# Side-chain replacements in a minibinder against a Bacillus HK97-gp10 family protein

The target was an HK97-gp10 family putative phage morphogenesis protein from Bacillus.

Target sequence: MGAFLRIEGDMDIEKKIKEIGDRYDSVEENVLLAGGNVAKKSMKNEVPVSDIDHKHIRDDIEVFDVEVIGGKRQVAIAPGKETNWRAKFIERGTSKQPPNPFMTRAMEKAKGDIREAMRQELLKGLGL

Starting binder: NPFPFFIIPANPNKILFGDDPNDPDYVDIDDDEEITAEEAKEALAIILKLLKSGKKKHLKQLRKQLKKLLKYLKQKRKQKNQ

Co-folded model of the target and the binder:
Amino acid sequence: MGAFLRIEGDMDIEKKIKEIGDRYDSVEENVLLAGGNVAKKSMKNEVPVSDIDHKHIRDDIEVFDVEVIGGKRQVAIAPGKETNWRAKFIERGTSKQPPNPFMTRAMEKAKGDIREAMRQELLKGLGL
Amino acid sequence: NPFPFFIIPANPNKILFGDDPNDPDYVDIDDDEEITAEEAKEALAIILKLLKSGKKKHLKQLRKQLKKLLKYLKQKRKQKNQ
């Protein structure tokens, strides 16, 4: 009996919630990519660049496609195939050189900027 | 993805709203409690009012209501996935 009564404002709100729900998967993906782009910029700023004439890690850092792993969306930011092996030795160190954990440092420095970029993209995607 | 160096936002809501009480962006919502449709409507109504006002001093309240709304949407998505 009262189940069909709707206040005019509630009808608009309920429609808005449905619209947001229909877009949410796409919004979540864009949010992750926005955070990933900030992370990539930070890694490019922190990675050492040698004088050696080879492919530099800075120029090979990628934001990979958003994937679902273990039921959760995630984005990977890492050096690409040409330089990933060198980046690992720099990050972790070897018997001949100490660790220079530039990826860890980049993430710690960019944590706030990553979060803010993701928040802005979330609000944009939700139409808020 | 075979690469060992990547960021995994295991939960975008945790990144956006924090899950450490010492984080200044932390929003305390009981993760075990379901959000009802009525609570979600109220949360969205508050969000829209705060955004219309344009006042930045209400950021903590905005984050709280956004977290509620997103939790509700995840509950509904989970219920629809069969």

All structures and effects on binding were computed predictions, not measurements.

## The strand and the helical contacts

Mutant 1 carried Ile7→Ala + Ala40→Gly. Binder Ile7 had grazed the target's Val75 and Ala76, and Ala40 its Ile17. The pair was predicted to strengthen binding and became the current lead. Both new residues made only marginal contact, but binder Ala10 gained target Leu32 and binder Ile15 gained target Arg119 and Leu122, suggesting an indirect benefit.

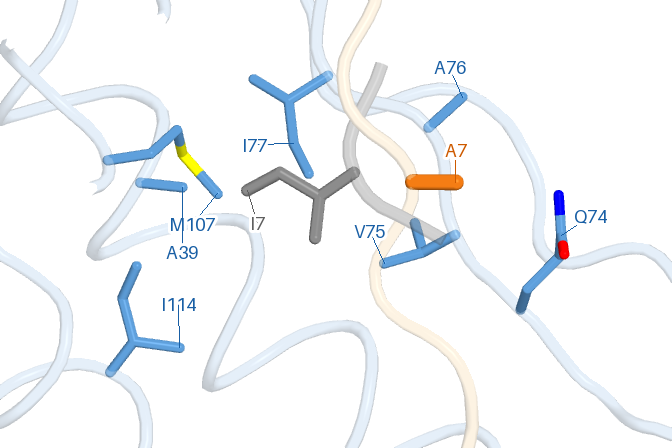
Ile7→Ala near target Val75 and Ala76, with the old side chain gray, the new one orange and target residues blue. Throughout, dashed lines are the polar contacts of just the one model drawn; the description keeps to bonds found in a majority of the models.

Mutant 2 carried Leu44→Met + Leu69→Phe. Leu44 had rested against the target's Ile13, Lys16, Ile17 and Ile20, and Leu69 against its Ile17. Predicted binding was lower than for the current lead. Phe69 reached target Ile20, but Met44 lost both it and Lys16. Branched leucine may fill this helical surface better than methionine.

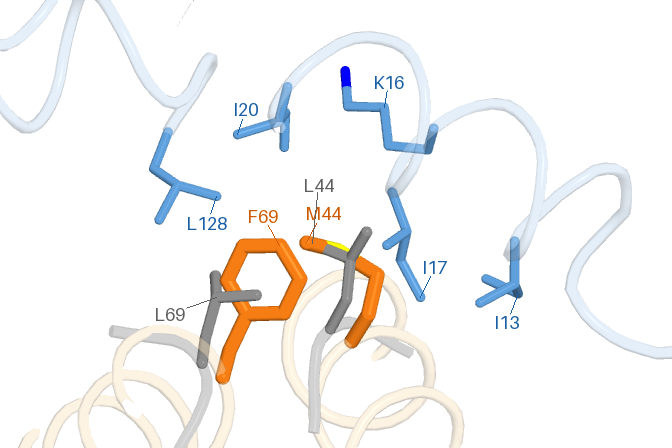
Leu44→Met + Leu69→Phe beside target Ile13, Lys16, Ile17 and Ile20.

Mutant 3 carried Phe6→Leu + Ile8→Leu. Phe6 had touched the target's Met43, Met103, Thr104 and Met107, and Ile8 its Val75, Ile77, Met107 and Met118. With these introduced, modelled binding weakened. Backbone hydrogen bonds survived, but Leu6 lost target Met103 and Thr104, and Leu8 traded Ile77 and Met107 for Gly35, probably covering the hydrophobic surface less fully.

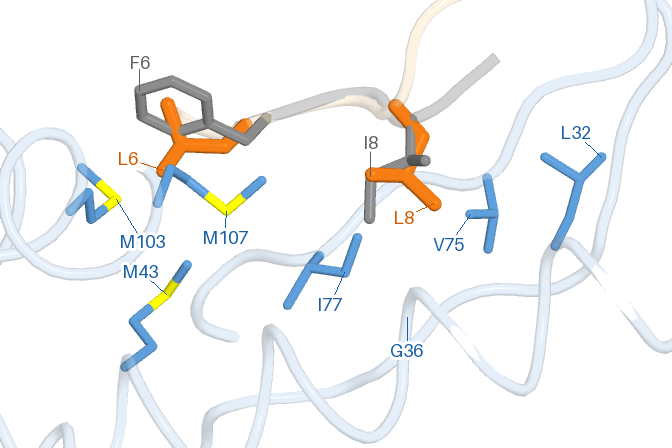
Ile8→Leu + Phe6→Leu among target Met43, Val75, Ile77 and Met107.

Mutant 4 carried Phe3→Pro + Pro9→Leu. Phe3 had contacted the target's Asn84, while Pro9 skimmed its Leu32, Arg73, Gln74 and Met118. The prediction was an improvement, making this the current lead. The pose shifted, with Pro3 against target Phe64, Gly80, Lys81 and Asn84. Leu9 contacted target Gly35, Ile77, Met107 and Ile114 and paired its backbone with Val75, while binder Phe6 gave up its pairing with Ile77. Unlike proline, leucine has a backbone NH to donate, which may have favored the new strand alignment.

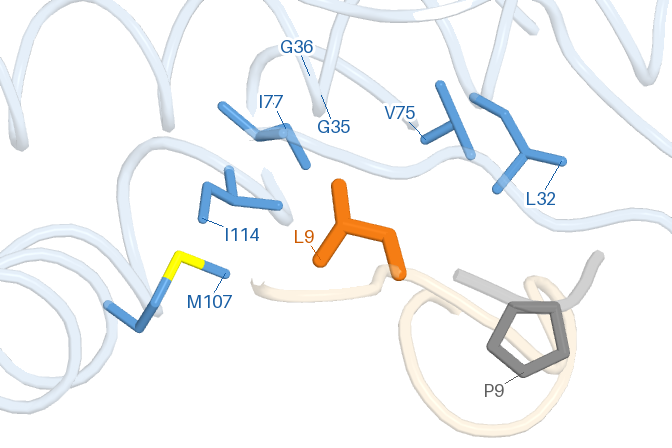
Pro9→Leu near target Val75, Ile77, Met107 and Ile114, with the old binder laid onto the new pose.

Mutant 5 carried Ile47→Ala alone, at a position that had brushed the target's Leu128. It was predicted to stabilize the complex and was carried forward. Ala47 made no lasting target contact, while binder Ile15 gained target Arg115 and binder Leu16 gained target Leu122. Removing bulk may have let these residues settle closer.

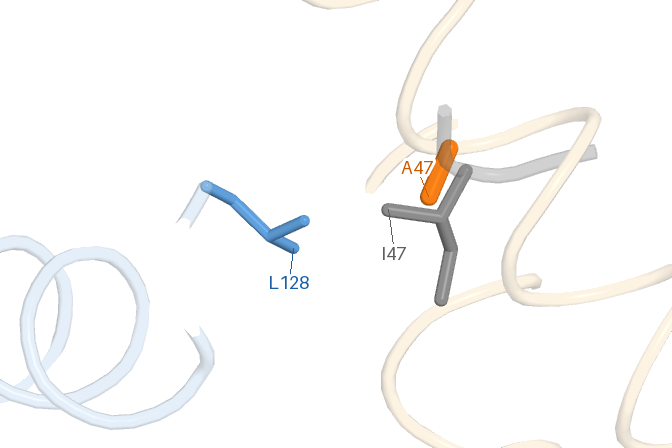
Ile47→Ala beside target Leu128.

## The N-terminal loop and the second helix

Mutant 6 carried Phe5→Gln + Leu51→Phe. Phe5 had lain against the target's Ala87, Lys88, Glu91 and Met103, with a backbone hydrogen bond to Asn84. Leu51 had touched target Leu123 and Leu128. Binding was expected to weaken greatly. Phe51 kept those partners, but Gln5 retained only Met103, and binder Pro2 and Pro3 also lost contacts. Removing the ring probably loosened the loop.

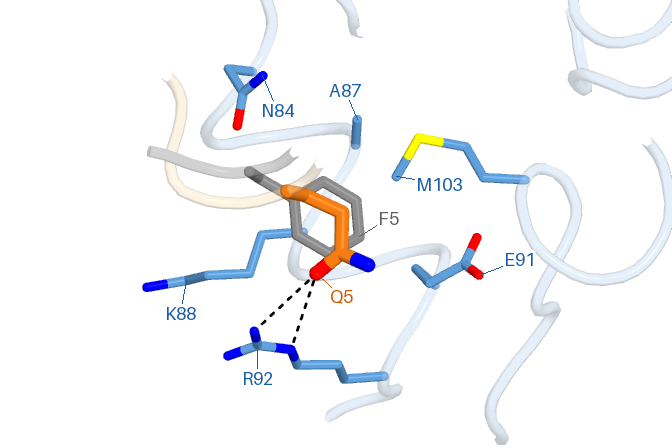
Phe5→Gln near target Asn84, Ala87, Lys88, Glu91 and Met103.

Mutant 7 carried Pro4→Asn + Phe5→His. Pro4 had lightly touched the target's Asn84 and Trp85, next to the site held by Phe5. Predicted binding was about steady, and the current lead was retained. Asn4 remained peripheral, and His5 reproduced the contacts of phenylalanine. A flat ring, even a polar one, appeared to suit this site.

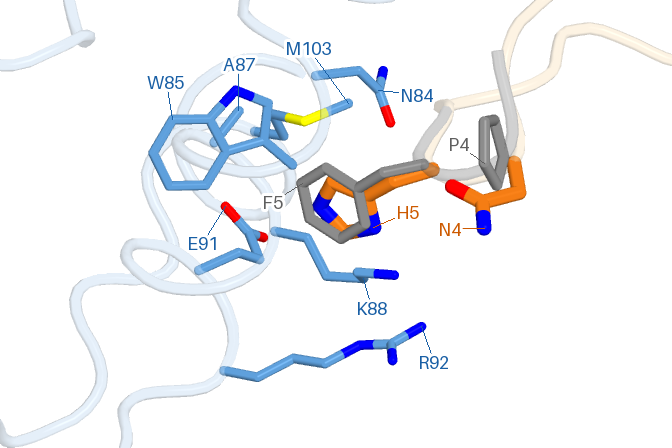
Phe5→His + Pro4→Asn beside target Asn84, Trp85, Lys88 and Glu91.

Mutant 8 carried Gly40→Asn + Leu44→Met. Gly40 had grazed the target's Ile17, and Leu44 had covered its Ile13, Lys16, Ile17 and Ile20. With both introduced, computed binding fell sharply. The complex could not be modelled reliably, so contacts offered no explanation. Met44 had also featured in mutant 2, but crowding by Asn40 was equally possible.

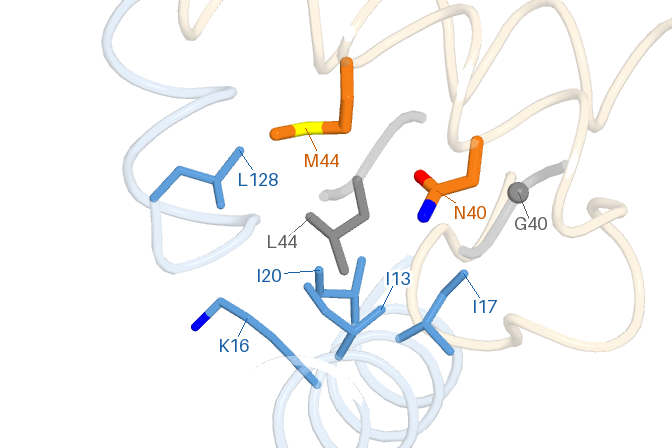
Leu44→Met + Gly40→Asn near target Ile13, Ile17 and Ile20, with the mutant laid onto the earlier pose.

## The strand and the C-terminal helix

Mutant 9 carried Ala7→Trp + Ile15→Lys. In the current lead, Ala7 paired with the backbone of the target's Ile77 and touched its Met107, while Ile15 lay against its Arg115 and Met118. The predicted interaction was weakened. Trp7 added target Met43, Met103 and Thr104, but binder Leu9 lost target Ile77 and Met107. Lys15 kept a backbone hydrogen bond to Arg115 but no longer packed against it. Displacement of Leu9, or charge repulsion from Arg115, could have been responsible.

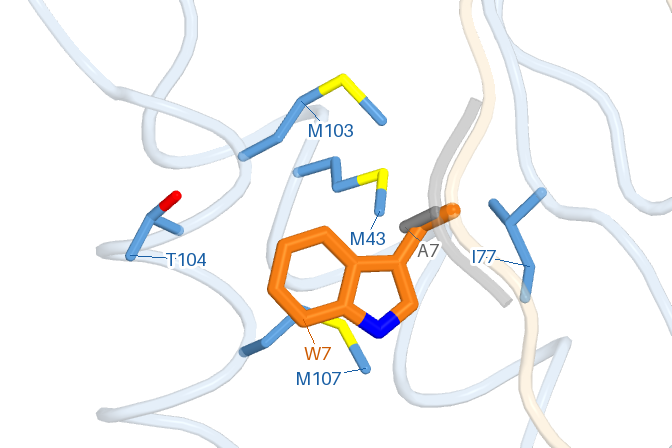
Ala7→Trp among target Met43, Ile77, Met103, Thr104 and Met107.

Mutant 10 carried Tyr72→Ser + Arg77→His. Tyr72 had contacted the target's Ile17. Binder Arg77, although near the like-charged target Arg73, had rested on target Tyr24 and formed a salt bridge with target Asp25. The pair was predicted to destabilize the complex severely. Neither new residue held a target contact, probably because both were too short and histidine is largely uncharged.

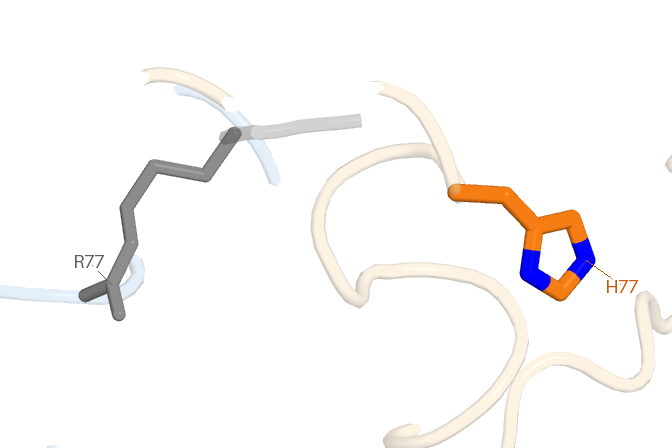
Arg77→His, with the old binder laid onto the new pose and no target residue near enough to draw.

Mutant 11 carried Leu51→Lys + Leu70→Met. Leu51 had touched the target's Leu123 and Leu128, and Leu70 its Leu122. Binding was expected to strengthen, and this became the current lead. Lys51 stayed against target Leu128 and hydrogen-bonded to its backbone, while Met70 spanned target Tyr24, Leu122 and Leu126. The added polar contact and methionine's longer reach were both plausible contributors.

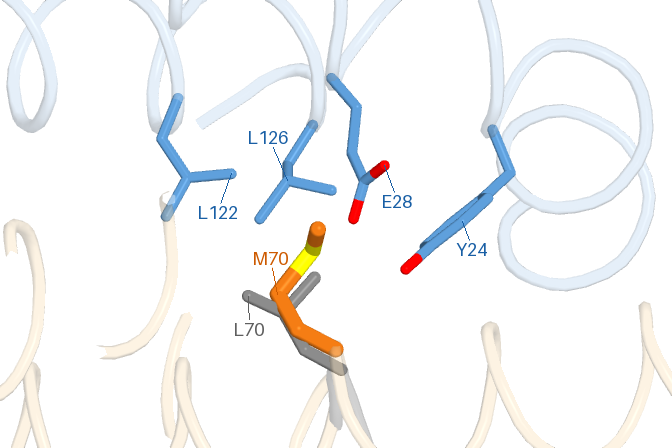
Leu70→Met near target Tyr24, Leu122 and Leu126.

## The acidic loop and the N-terminal segment

Mutant 12 carried Asp23→Tyr, replacing a salt-bridge partner of the target's Arg115. Predicted binding was far lower. Tyr23 only brushed that arginine, binder Asp25 lost its own bridge to it, and binder Leu16 lost a hydrogen bond to target Arg119. The negative charge apparently helped hold the loop on this basic patch.

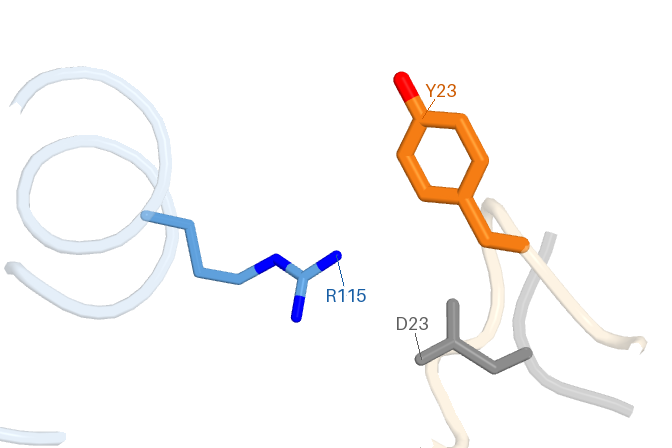
Asp23→Tyr beside target Arg115.

Mutant 13 carried Ala7→Val + Asp23→Trp. Ala7 had contacted the target's Ile77 and Met107, and Asp23 had bridged to its Arg115. With these introduced, modelled binding weakened greatly. Val7 added target Met43 and Met103, while binder Leu9 lost target Met107 and Ile114. Trp23 lay against target Lys111, Ile114 and Arg115 but could form no salt bridge, which mutant 12 suggested was enough to explain the decline.

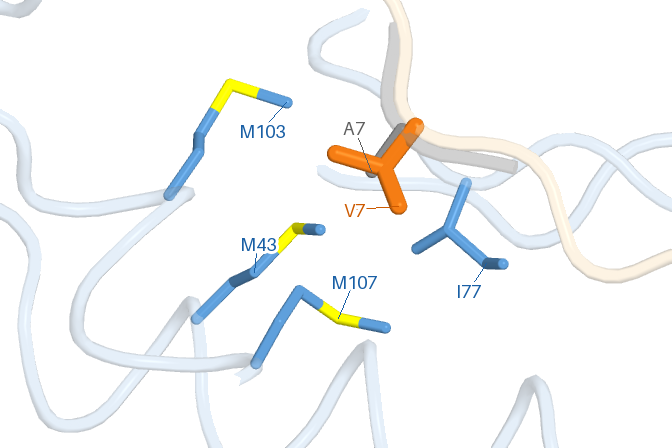
Ala7→Val among target Met43, Ile77, Met103 and Met107.

Mutant 14 carried Pro3→Phe + Leu9→Pro, restoring the starting residues. Pro3 had sat against the target's Phe64, Gly80, Lys81 and Asn84, and Leu9 had paired with its Val75. The prediction was much weaker binding. No dependable pose emerged. Proline at position 9 would remove a backbone donor, although the two replacements were never separated.

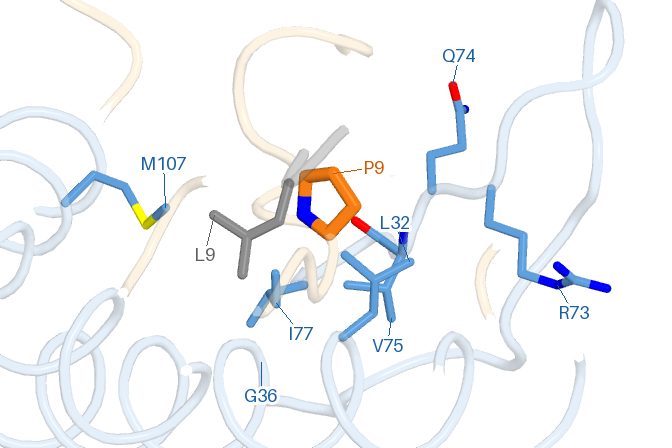
Leu9→Pro near target Val75, Ile77 and Met107, with the mutant laid onto the earlier pose.

Mutant 15 carried Phe6→Tyr, at a ring that now rested on the target's Ala76 and Ala78. The complex was predicted to be essentially unchanged, and the current lead stood. Tyr6 kept the same partners, and its hydroxyl appeared to add nothing.

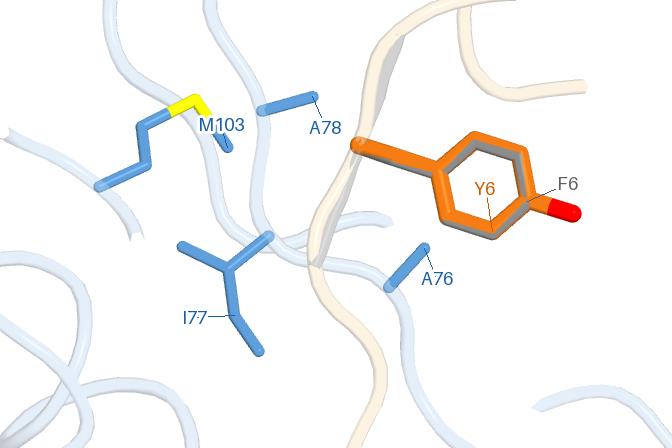
Phe6→Tyr beside target Ala76 and Ala78.

Mutant 16 carried Pro12→Ser + Leu16→Gln. Pro12 had contacted the target's Glu28 and Leu32, and Leu16 its Val31, Met118, Arg119 and Leu122. Binding was expected to weaken substantially. The binder could not be placed with confidence, but polar side chains were presumably a poor match for this largely hydrophobic surface.

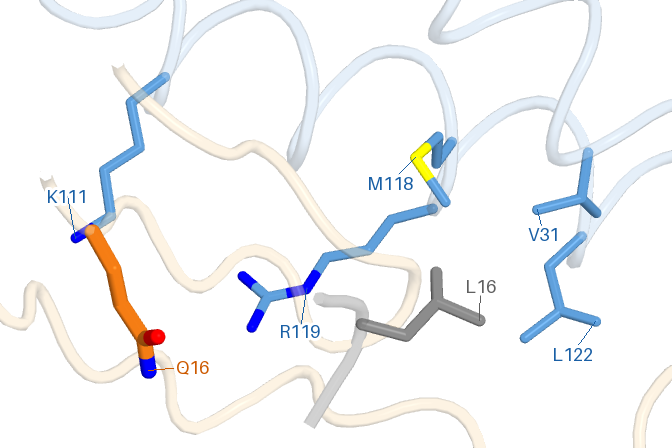
Leu16→Gln near target Val31, Met118, Arg119 and Leu122, with the mutant laid onto the earlier pose.

Mutant 17 carried Ala7→His + Asp25→Glu. Ala7 had contacted the target's Ile77 and Met107, and binder Asp25 had formed salt bridges with its Arg115 and Arg119. Predicted binding was roughly steady, so neither replacement was kept. Glu25 preserved the bridges, and His7 added target Met43 while binder Leu9 lost target Ile114. Charge seemed to matter more than length at position 25, and position 7 could evidently accept some bulk.

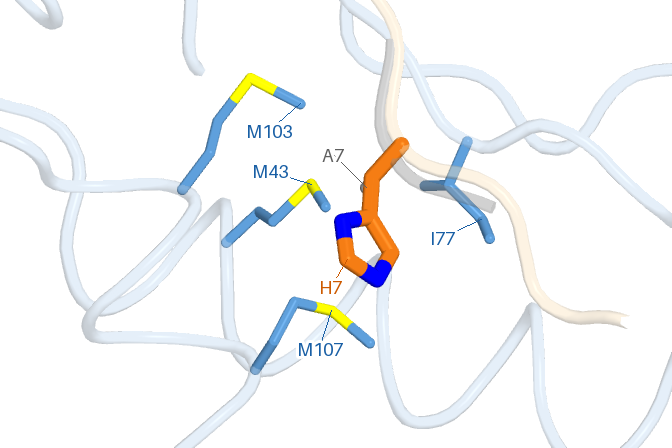
Ala7→His among target Met43, Ile77, Met103 and Met107.

## The overall interface

The best design was mutant 11, combining Phe3→Pro + Ile7→Ala + Pro9→Leu + Ala40→Gly + Ile47→Ala + Leu51→Lys + Leu70→Met. It was predicted to bind far better than the starting binder, with a confidently modelled interface.

Final binder: NPPPFFAILANPNKILFGDDPNDPDYVDIDDDEEITAEEGKEALAIALKLKKSGKKKHLKQLRKQLKKLMKYLKQKRKQKNQ

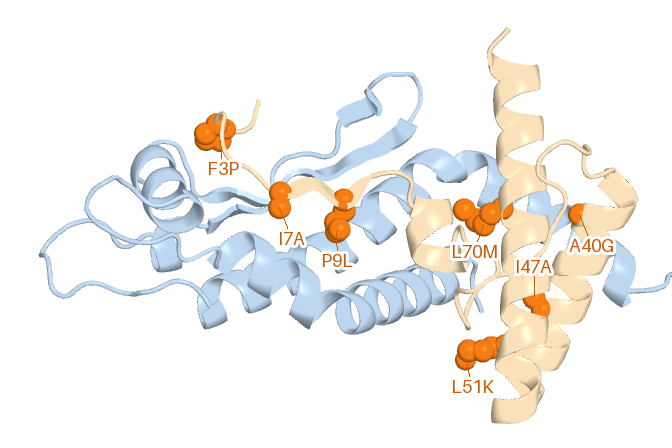
The final complex, with the target pale blue, the binder pale orange and side chains that differ from the start as orange spheres.

The predictions favored a binder strand paired through positions 7 and 9 with the target's Ile77 and Val75, with leucine rather than proline at 9. Alanine sufficed at 7, and larger residues showed no advantage. The preceding loop was best served by Pro3, a ring at 5 against target Ala87, Lys88, Glu91 and Met103, and phenylalanine or tyrosine at 6.

On the target's helices, the predictions favored nonpolar binder residues at 12, 15 and 16, leucine at 44, methionine at 70 and small side chains at 40 and 47. Binder Lys51 suited the backbone of target Leu128, and the long Tyr72 and Arg77 reached target Ile17, Tyr24 and Asp25. Acidic binder residues at 23 and 25 matched target Arg115 and Arg119.

The clearest thing to avoid was trading the charge at 23 for an aromatic ring. Glutamine at 5 or 16, lysine at 15, methionine at 44 and shorter residues at 72 and 77 also accompanied weaker predicted binding, although each was examined only alongside another replacement.